# A helical minibinder against tetratricopeptide repeat protein 32

The target, tetratricopeptide repeat protein 32 from Pteriomorphia: MEEAERIFEEAKSHESNSNNLIASDLYTEFINQALACPNRQSLSEKLALAFNNRGFLKYKAVDFDGAITDYTESLKLNTSSCITYYNRGTVLYRLSKFDDAIMDMKKALSLDPSFEPAQTGLRCAQQDRENKLKRGW

The 71-residue starting binder: MKPNKRLKRLIEDLKKAKSEKKQESAFMKIERELTRMYYDGEINREEMEELWKEVFRLYFYVEKKRRERAQ

The two are predicted to dock like this:
């Protein structure tokens, strides 16, 4: 447990310094250790953050499927993360999965109605869904 | 991939952005154009991802240059 927590803090430090490959590897190591821990519930908050943060690193590397998978795992552990819903909605939008993107943007706004990036993301996904439907006619 | 004049213009707008507002505005327009190009079938998944790699590289380069000027 102390080893896993040290690895998590090290990953965050490398991410802050834009050492993205190192940070991603350390988040992966933390996740593996946390999932193997008999009392992993005590690490649940950090585990949710590790999944979200690794997902964001995958997003910046244009690994969209990997990012969605990690964001989804994060949301299983923390169902109230405005930022993580927004992050997943953004990637879904770029994959033209507009209904799913709209759902995530609405969930982000239900948690923080003033979060402007999700307001914009919702509007864009709705508009482009309508544009795609018009072409389908 | 066929030339896309709108995308080229939007990329130039991003390169020229001198403020956070202009950088974010240009980036949002690029995102929408790439998303449209993808769902219209103008580009495939692999082409879309390669374009996103180029756009991210540019976005963070522009952000870095903007912050250096503010020092």
């Amino acid at each position: 447990m102390e080893e896993a927590e040290r690895i998590f803090e090290e990953a965050k430090s490398h991410e802050s310094n834009s050492n993205n490959l190192i940070a991603s590897d350390l988040y992966t190591e933390f996740i593996n250790q946390a999932l193997a821990c008999p009392n992993r519930q005590s690490l649940s908050e950090k585990l949710a953050l590790a999944f979200n943060n690794r997902g964001f690193l995958k997003y910046k590397a244009v690994d969209f499927d990997g990012a969605i998978t990690d964001y989804t795992e994060s949301l299983k552990l923390n169902t109230s993360s405005c930022i993580t819903y927004y992050n997943r909605g953004t990637v879904l939008y770029r994959l033209s999965k507009f209904d799913d993107a709209i759902m995530d943007m609405k969930k982000a706004l239900s948690l923080d109605p003033s979060f402007e990036p999700a307001q914009t993301g919702l509007r864009c996904a709705q508009q482009d869904r309508e544009n795609k439907l018009k072409r389908g006619w | 991939m066929k030339p896309n004049k709108r995308l080229k213009r939007l990329i130039e707008d991003l390169k020229k952005a001198k403020s956070e507002k202009k950088q974010e505005s240009a980036f949002m327009k690029i995102e929408r154009e790439l998303t449209r190009m993808y769902y219209d079938g103008e580009i495939n998944r692999e082409e879309m991802e390669e374009l996103w790699k180029e756009v991210f590289r540019l976005y963070f380069y522009v952000e870095k240059k903007r912050r250096e000027r503010a020092q």

The site is mostly helical. Binder helix 2 lies across target Y93 to F98 and the stretch from C124 to R135, while helix 3 covers target Y59 to D65. Nothing here is measured: structures and outcomes alike are computed predictions. Each step mutates the working design, the best binder so far, and is judged against it. Residues belong to the binder unless assigned to the target.

## Helix 3 and its neighbours

Step 1 is R45->E/E49->K. R45 forms a salt bridge with target D65 and leans on target L95; E49 rests against target V62. The variant ranks far worse, with no reliable placement on the target. Repulsion between E45 and target D65 is plausible, though both charges flip together.

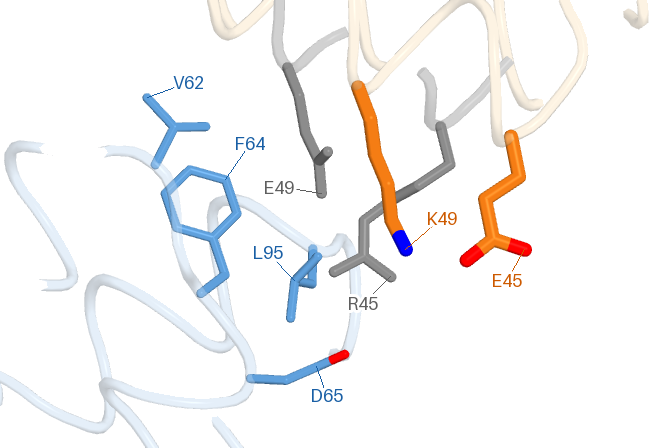
R45->E/E49->K near target V62, D65 and L95, with old side chains gray, new ones orange and target residues blue. Dashes in these pictures mark polar contacts in a single prediction; the text counts only contacts that most of the models share.

Step 2, E31->Q/R36->A/R45->K/E49->D, alters the same pair plus E31, which touches target Y93 and pairs with R94, and R36, which grazes target R135. It is predicted to be strongly deleterious, leaving the pose uncertain. Disturbing two salt bridges at once may be responsible.

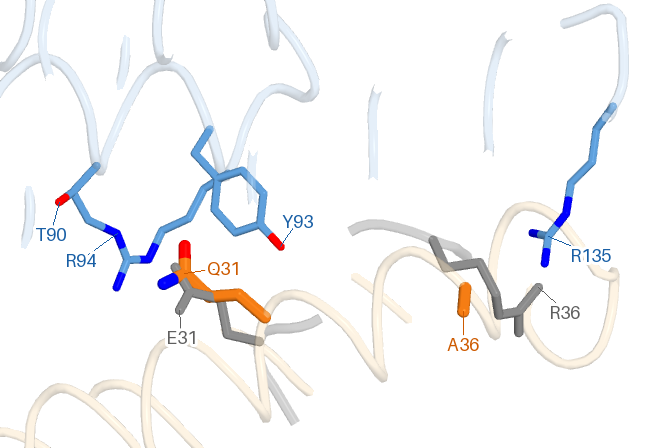
E31->Q and R36->A beside target Y93, R94 and R135.

In step 3, R45->K/F56->N changes the partner of target D65 and the ring covering target Y59, K60 and V62. This is predicted to destabilize the complex severely, and no clear arrangement emerges. A small, polar asparagine probably cannot replace that ring, although the lysine may contribute.

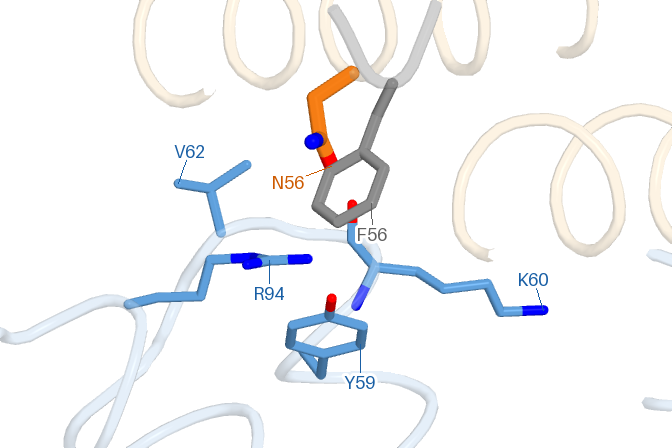
Binder F56->N with target Y59, K60 and V62.

Step 4 is R32->Y/Y39->H/R45->Y/M48->F. R32 reaches target C124, Q127 and D128; Y39 meets target F98, D128 and K132; R45 and M48 engage target D65 and F64, respectively. The result ranks much worse and has no dependable pose, perhaps because neither tyrosine can form an arginine's salt bridge.

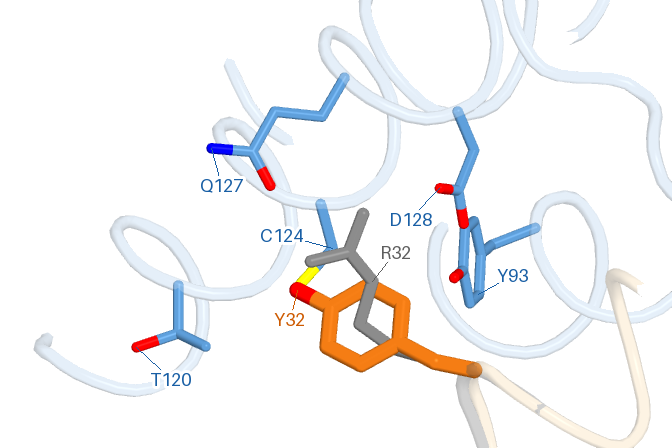
R32->Y, overlaid on the earlier pose, near target C124, Q127 and D128.

## Around target R94

Step 5, F27->E/E49->L, replaces a ring that brushes target R94 and the glutamate against target V62. It is predicted to be highly deleterious. The binder cannot be placed with confidence, and these modest contacts do not explain why.

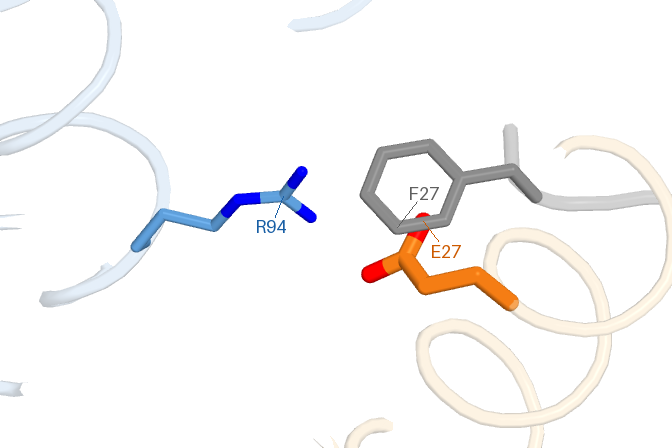
F27->E beside target R94.

Step 6 makes E12->K/M28->L/E31->M/Y38->L. E12, in helix 1, has no lasting contact; M28 skims target T120, E31 pairs with target R94, and Y38 lies on target L95 and S96. The combination ranks far worse. With the pose unresolved, no single mutation can be blamed.

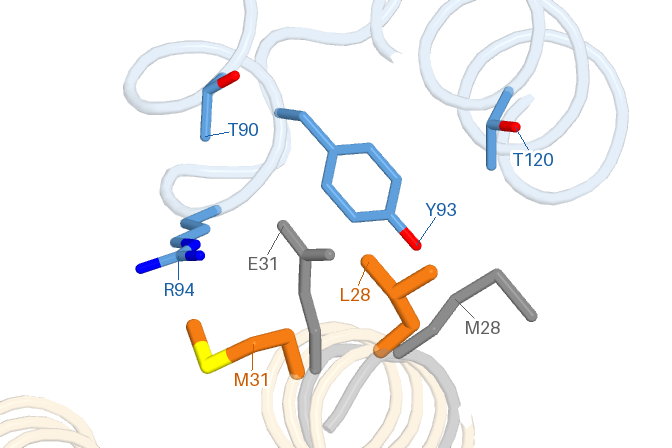
E31->M and M28->L on the earlier pose, with target Y93, R94 and T120.

Step 7 is E31->A/K53->R, changing the glutamate against target Y93 and R94 and the lysine on target V62. The pair is predicted to be beneficial and enters the working design. A31 only grazes target R94, while R53 stays on target V62. The salt bridge is therefore dispensable here. Alanine may favor the helix, or arginine may offer broader packing, but their effects are not separated.

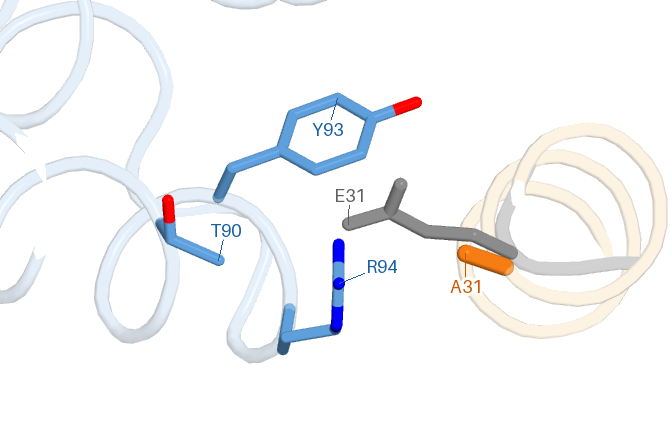
E31->A with target T90, Y93 and R94.

## Across both contact helices

Step 8 brings D40->E/E49->K/R53->K/F60->Y. D40 forms a salt bridge with target R135, E49 and R53 flank target V62, and F60 touches target K60. The set is predicted to destabilize the complex greatly, giving no trustworthy geometry. Changing both neighbours of target V62 is one possible cause.

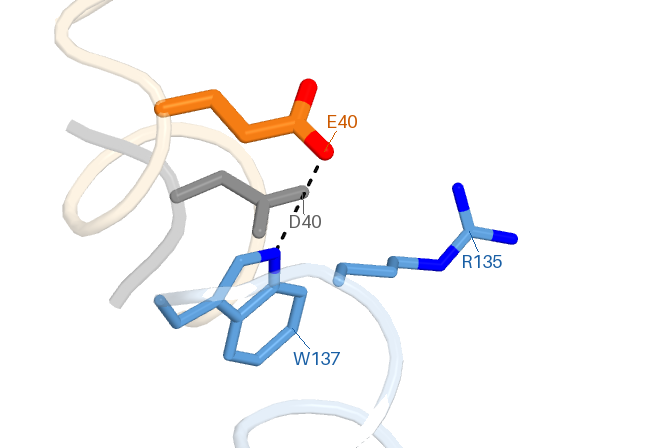
D40->E near target R135 and W137.

Step 9, R32->K/T35->S/Y38->L/R45->V, replaces the arginines paired with target D128 and D65, the threonine on target Y93 and F98, and the tyrosine on target L95 and S96. It ranks much worse, without a settled pose. Every side chain shrinks, so several losses may add up.

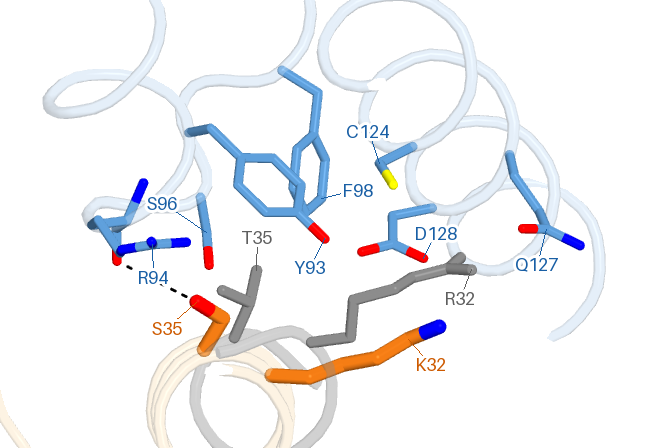
T35->S and R32->K among target Y93, F98, Q127 and D128.

In step 10, K29->E/R53->K changes a lysine with no persistent contact and the arginine on target V62. The predicted effect is strongly deleterious, and the placement becomes unreliable. This hints that R53 matters, but the charge reversal at 29 could also be responsible.

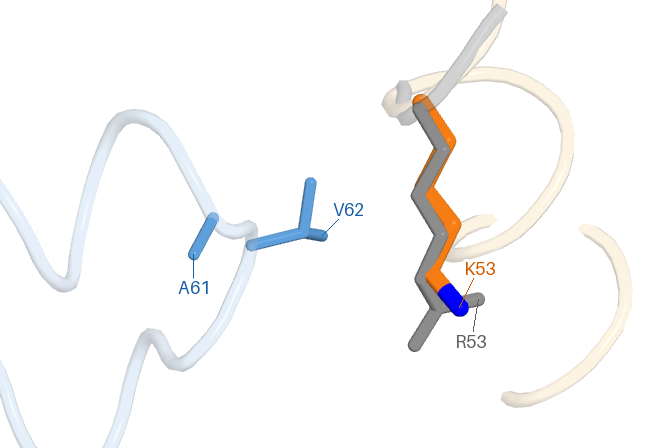
R53->K beside target A61 and V62.

Step 11 is M1->S/M28->L/D40->E/F60->Y. M1 makes no regular contact, M28 just reaches target T120, D40 pairs with target R135, and F60 rests on target K60. The variant ranks better, and all four mutations are carried forward. L28 now sits against target T120, Y60 keeps target K60, and S1 remains free. E40 still lies against target R135, with a backbone hydrogen bond replacing the salt bridge. Closer packing at 28 may help, though nothing isolates it. L28, E40 and Y60 all appeared in rejected variants, so a poor combination does not condemn each member.

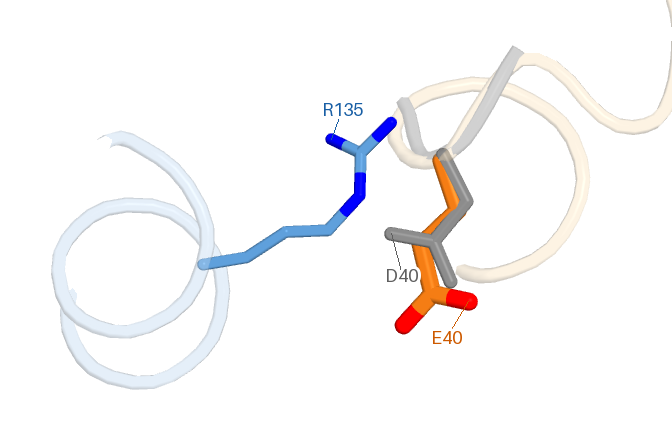
D40->E with target R135.

## The aromatic contacts

Step 12 makes F27->Y/Y39->R/E40->N/Y60->M. F27 skims target Y59 and R94, while E40 and Y60 meet target R135 and K60. Y39 lies against target F98 and K132 and now hydrogen-bonds to target D128. The mutations are predicted to destabilize the complex markedly, and no convincing pose remains. Arginine at 39 may be unwelcome beside the positive target K132.

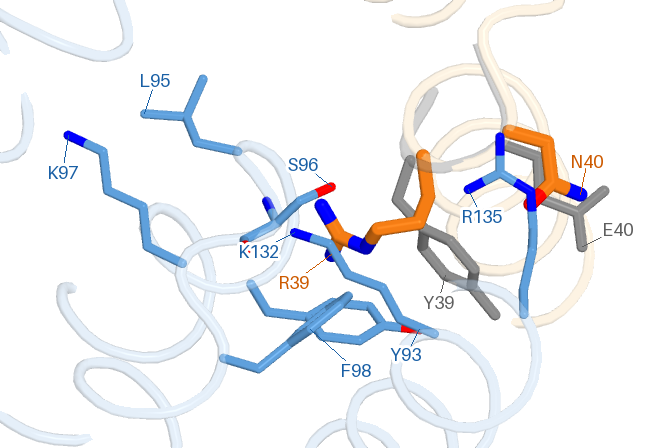
Y39->R and E40->N, superposed on the earlier pose, near target F98, K132 and R135.

Step 13 is R32->W/Y38->L/Y39->H/W52->D. R32 and Y39 share target D128, Y38 covers target L95 and S96, and W52 spans target V62, F64 and R94. This ranks far worse, and the binder shifts.

W32 moves onto target Y93, and L38 only brushes target R94 and S96. H39 meets target Y93 and F98, hydrogen-bonding to the Y93 backbone and target D128. D52 touches target V62 and pairs with target R94. Elsewhere, T35 and Y60 gain hydrogen bonds to target R94 and N20, and R45 regains target L95, but L28, T35 and E40 lose their packing with target T120, F98 and R135, respectively. The new polar contacts apparently cannot make up for the lost packing and the R32 salt bridge.

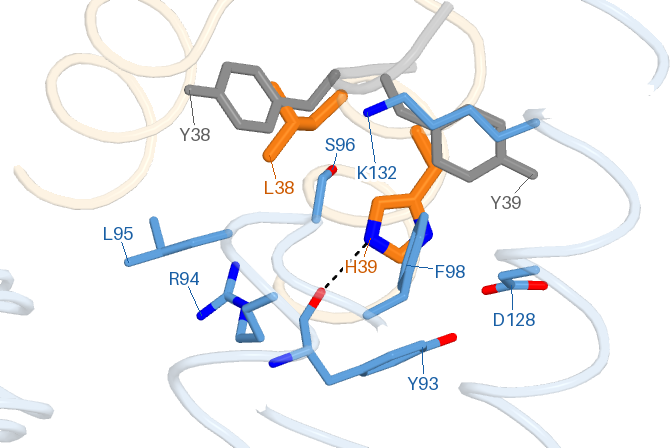
Y39->H and Y38->L among target Y93, S96, F98 and D128.

Step 14, T35->D/Y39->E/E40->N/M48->F, alters both residues on target F98, along with the partners of target R135 and F64. It is predicted to be severely deleterious, with no well-defined complex. Two carboxylates beside a hydrophobic ring are probably costly, and E39 could also repel target D128.

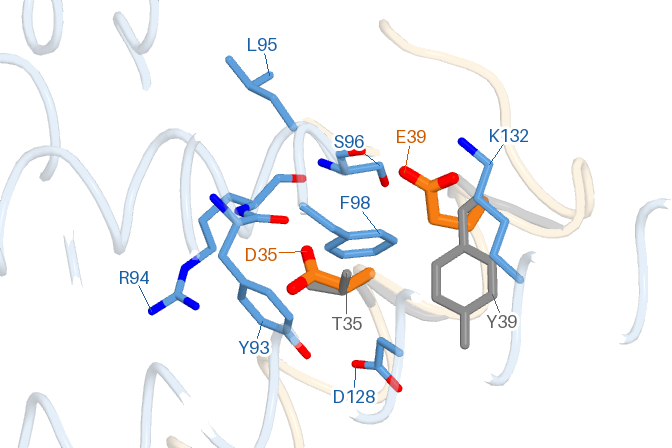
Y39->E and T35->D on the earlier pose, with target Y93, F98 and D128.

## Nonpolar patches and their borders

Step 15 is Y38->L/I43->V. Y38 contacts target L95 and S96, while the loop residue I43 has no consistent partner. The pair is predicted to be neutral, so the working design stays. L38 keeps target L95 but loses S96, and R45 picks up target L95. Leucine seems sufficient here, suggesting that earlier variants containing it suffered from their other mutations.

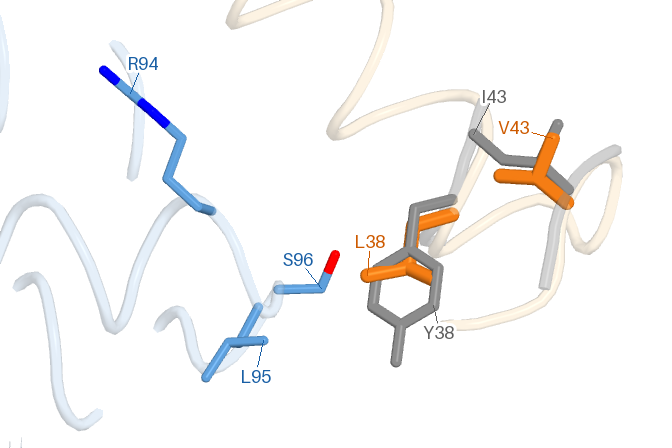
Y38->L/I43->V with target R94, L95 and S96.

In step 16, M48->R/F56->D replaces the methionine on target F64 and the ring over target Y59, K60 and V62. The variant ranks much worse and lacks a credible placement. Both mutations put charge where nonpolar side chains were packed, probably at a high cost in lost hydration.

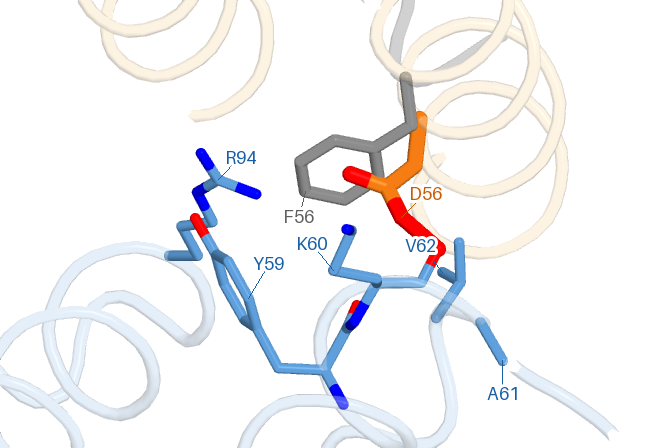
Binder F56->D near target Y59, K60 and V62.

Step 17, L28->K/E40->K, changes the residues against target T120 and R135. It is predicted to destabilize the complex substantially, leaving the new contacts unknown. K40 may repel target R135, and K28 may pack less well than leucine.

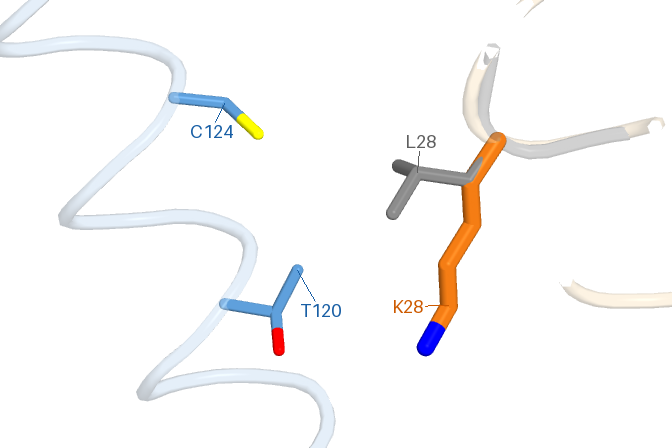
L28->K, overlaid on the earlier pose, beside target T120 and C124.

Step 18 is R32->F/E40->D/R45->N/M48->K, at residues touching target D128, R135, D65 and F64, in that order. The set is predicted to be highly deleterious, and the pose is indeterminate. Removing both arginine salt bridges while putting charge beside target F64 offers a likely explanation.

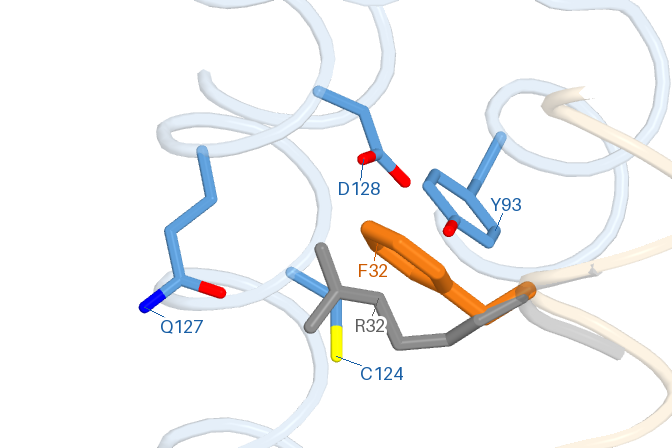
R32->F on the earlier pose, with target C124, Q127 and D128.

Step 19, I11->L/Y38->L, changes a helix 1 residue with no stable target contact and the tyrosine on target L95 and S96. It ranks about level with the working design and is not kept. L11 stays off the target, while L38 and R45 both touch target L95, again suggesting that the ring at 38 is optional.

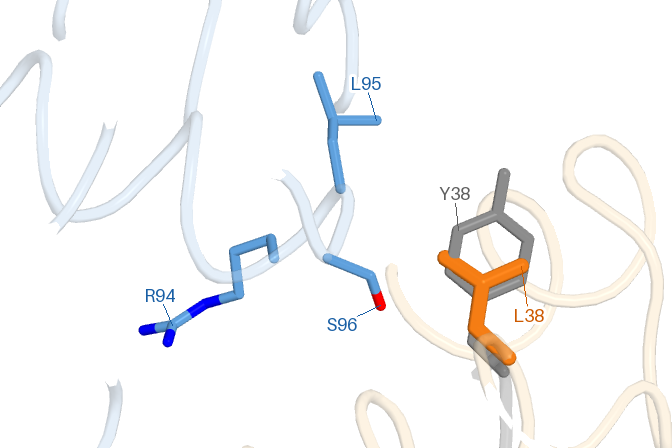
Y38->L beside target R94, L95 and S96.

## The whole interface

The best design comes from step 11, carries M1->S/M28->L/E31->A/D40->E/K53->R/F60->Y, and ranks far better than the start, with a confidently predicted interface.

Its sequence: SKPNKRLKRLIEDLKKAKSEKKQESAFLKIARELTRMYYEGEINREEMEELWREVFRLYYYVEKKRRERAQ

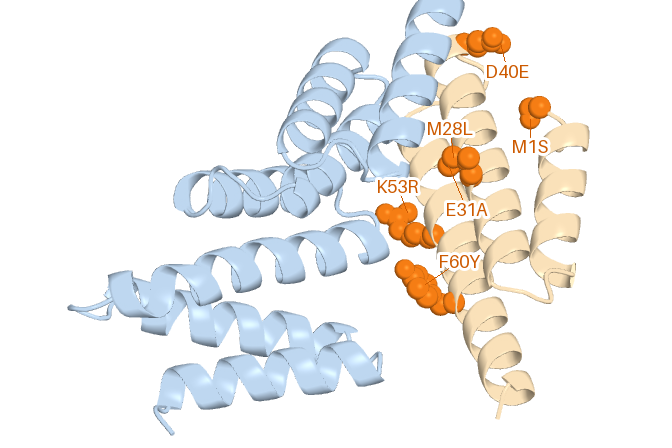
The final complex, with the target pale blue, the binder pale orange and side chains that differ from the start as orange spheres.

On helix 2, the predictions favor arginine at 32 for target Q127 and D128, threonine at 35 against target Y93 and F98, and tyrosine at 39 to combine packing with a hydrogen bond to target D128. Position 38 accepts tyrosine or leucine. On helix 3, they favor arginine at 45 for target D65, and the large hydrophobic M48, W52 and F56 over target Y59, V62 and F64. These preferences are inferred from combined mutations, just as A31 with R53, and L28 with E40, Y60 and S1, are favored only as groups.

The predictions argue against charging the hydrophobic contacts, placing like charges opposite target D65, D128 or R135, and replacing R32 or R45, since every variant that does so ranks far worse, even with lysine standing in for arginine.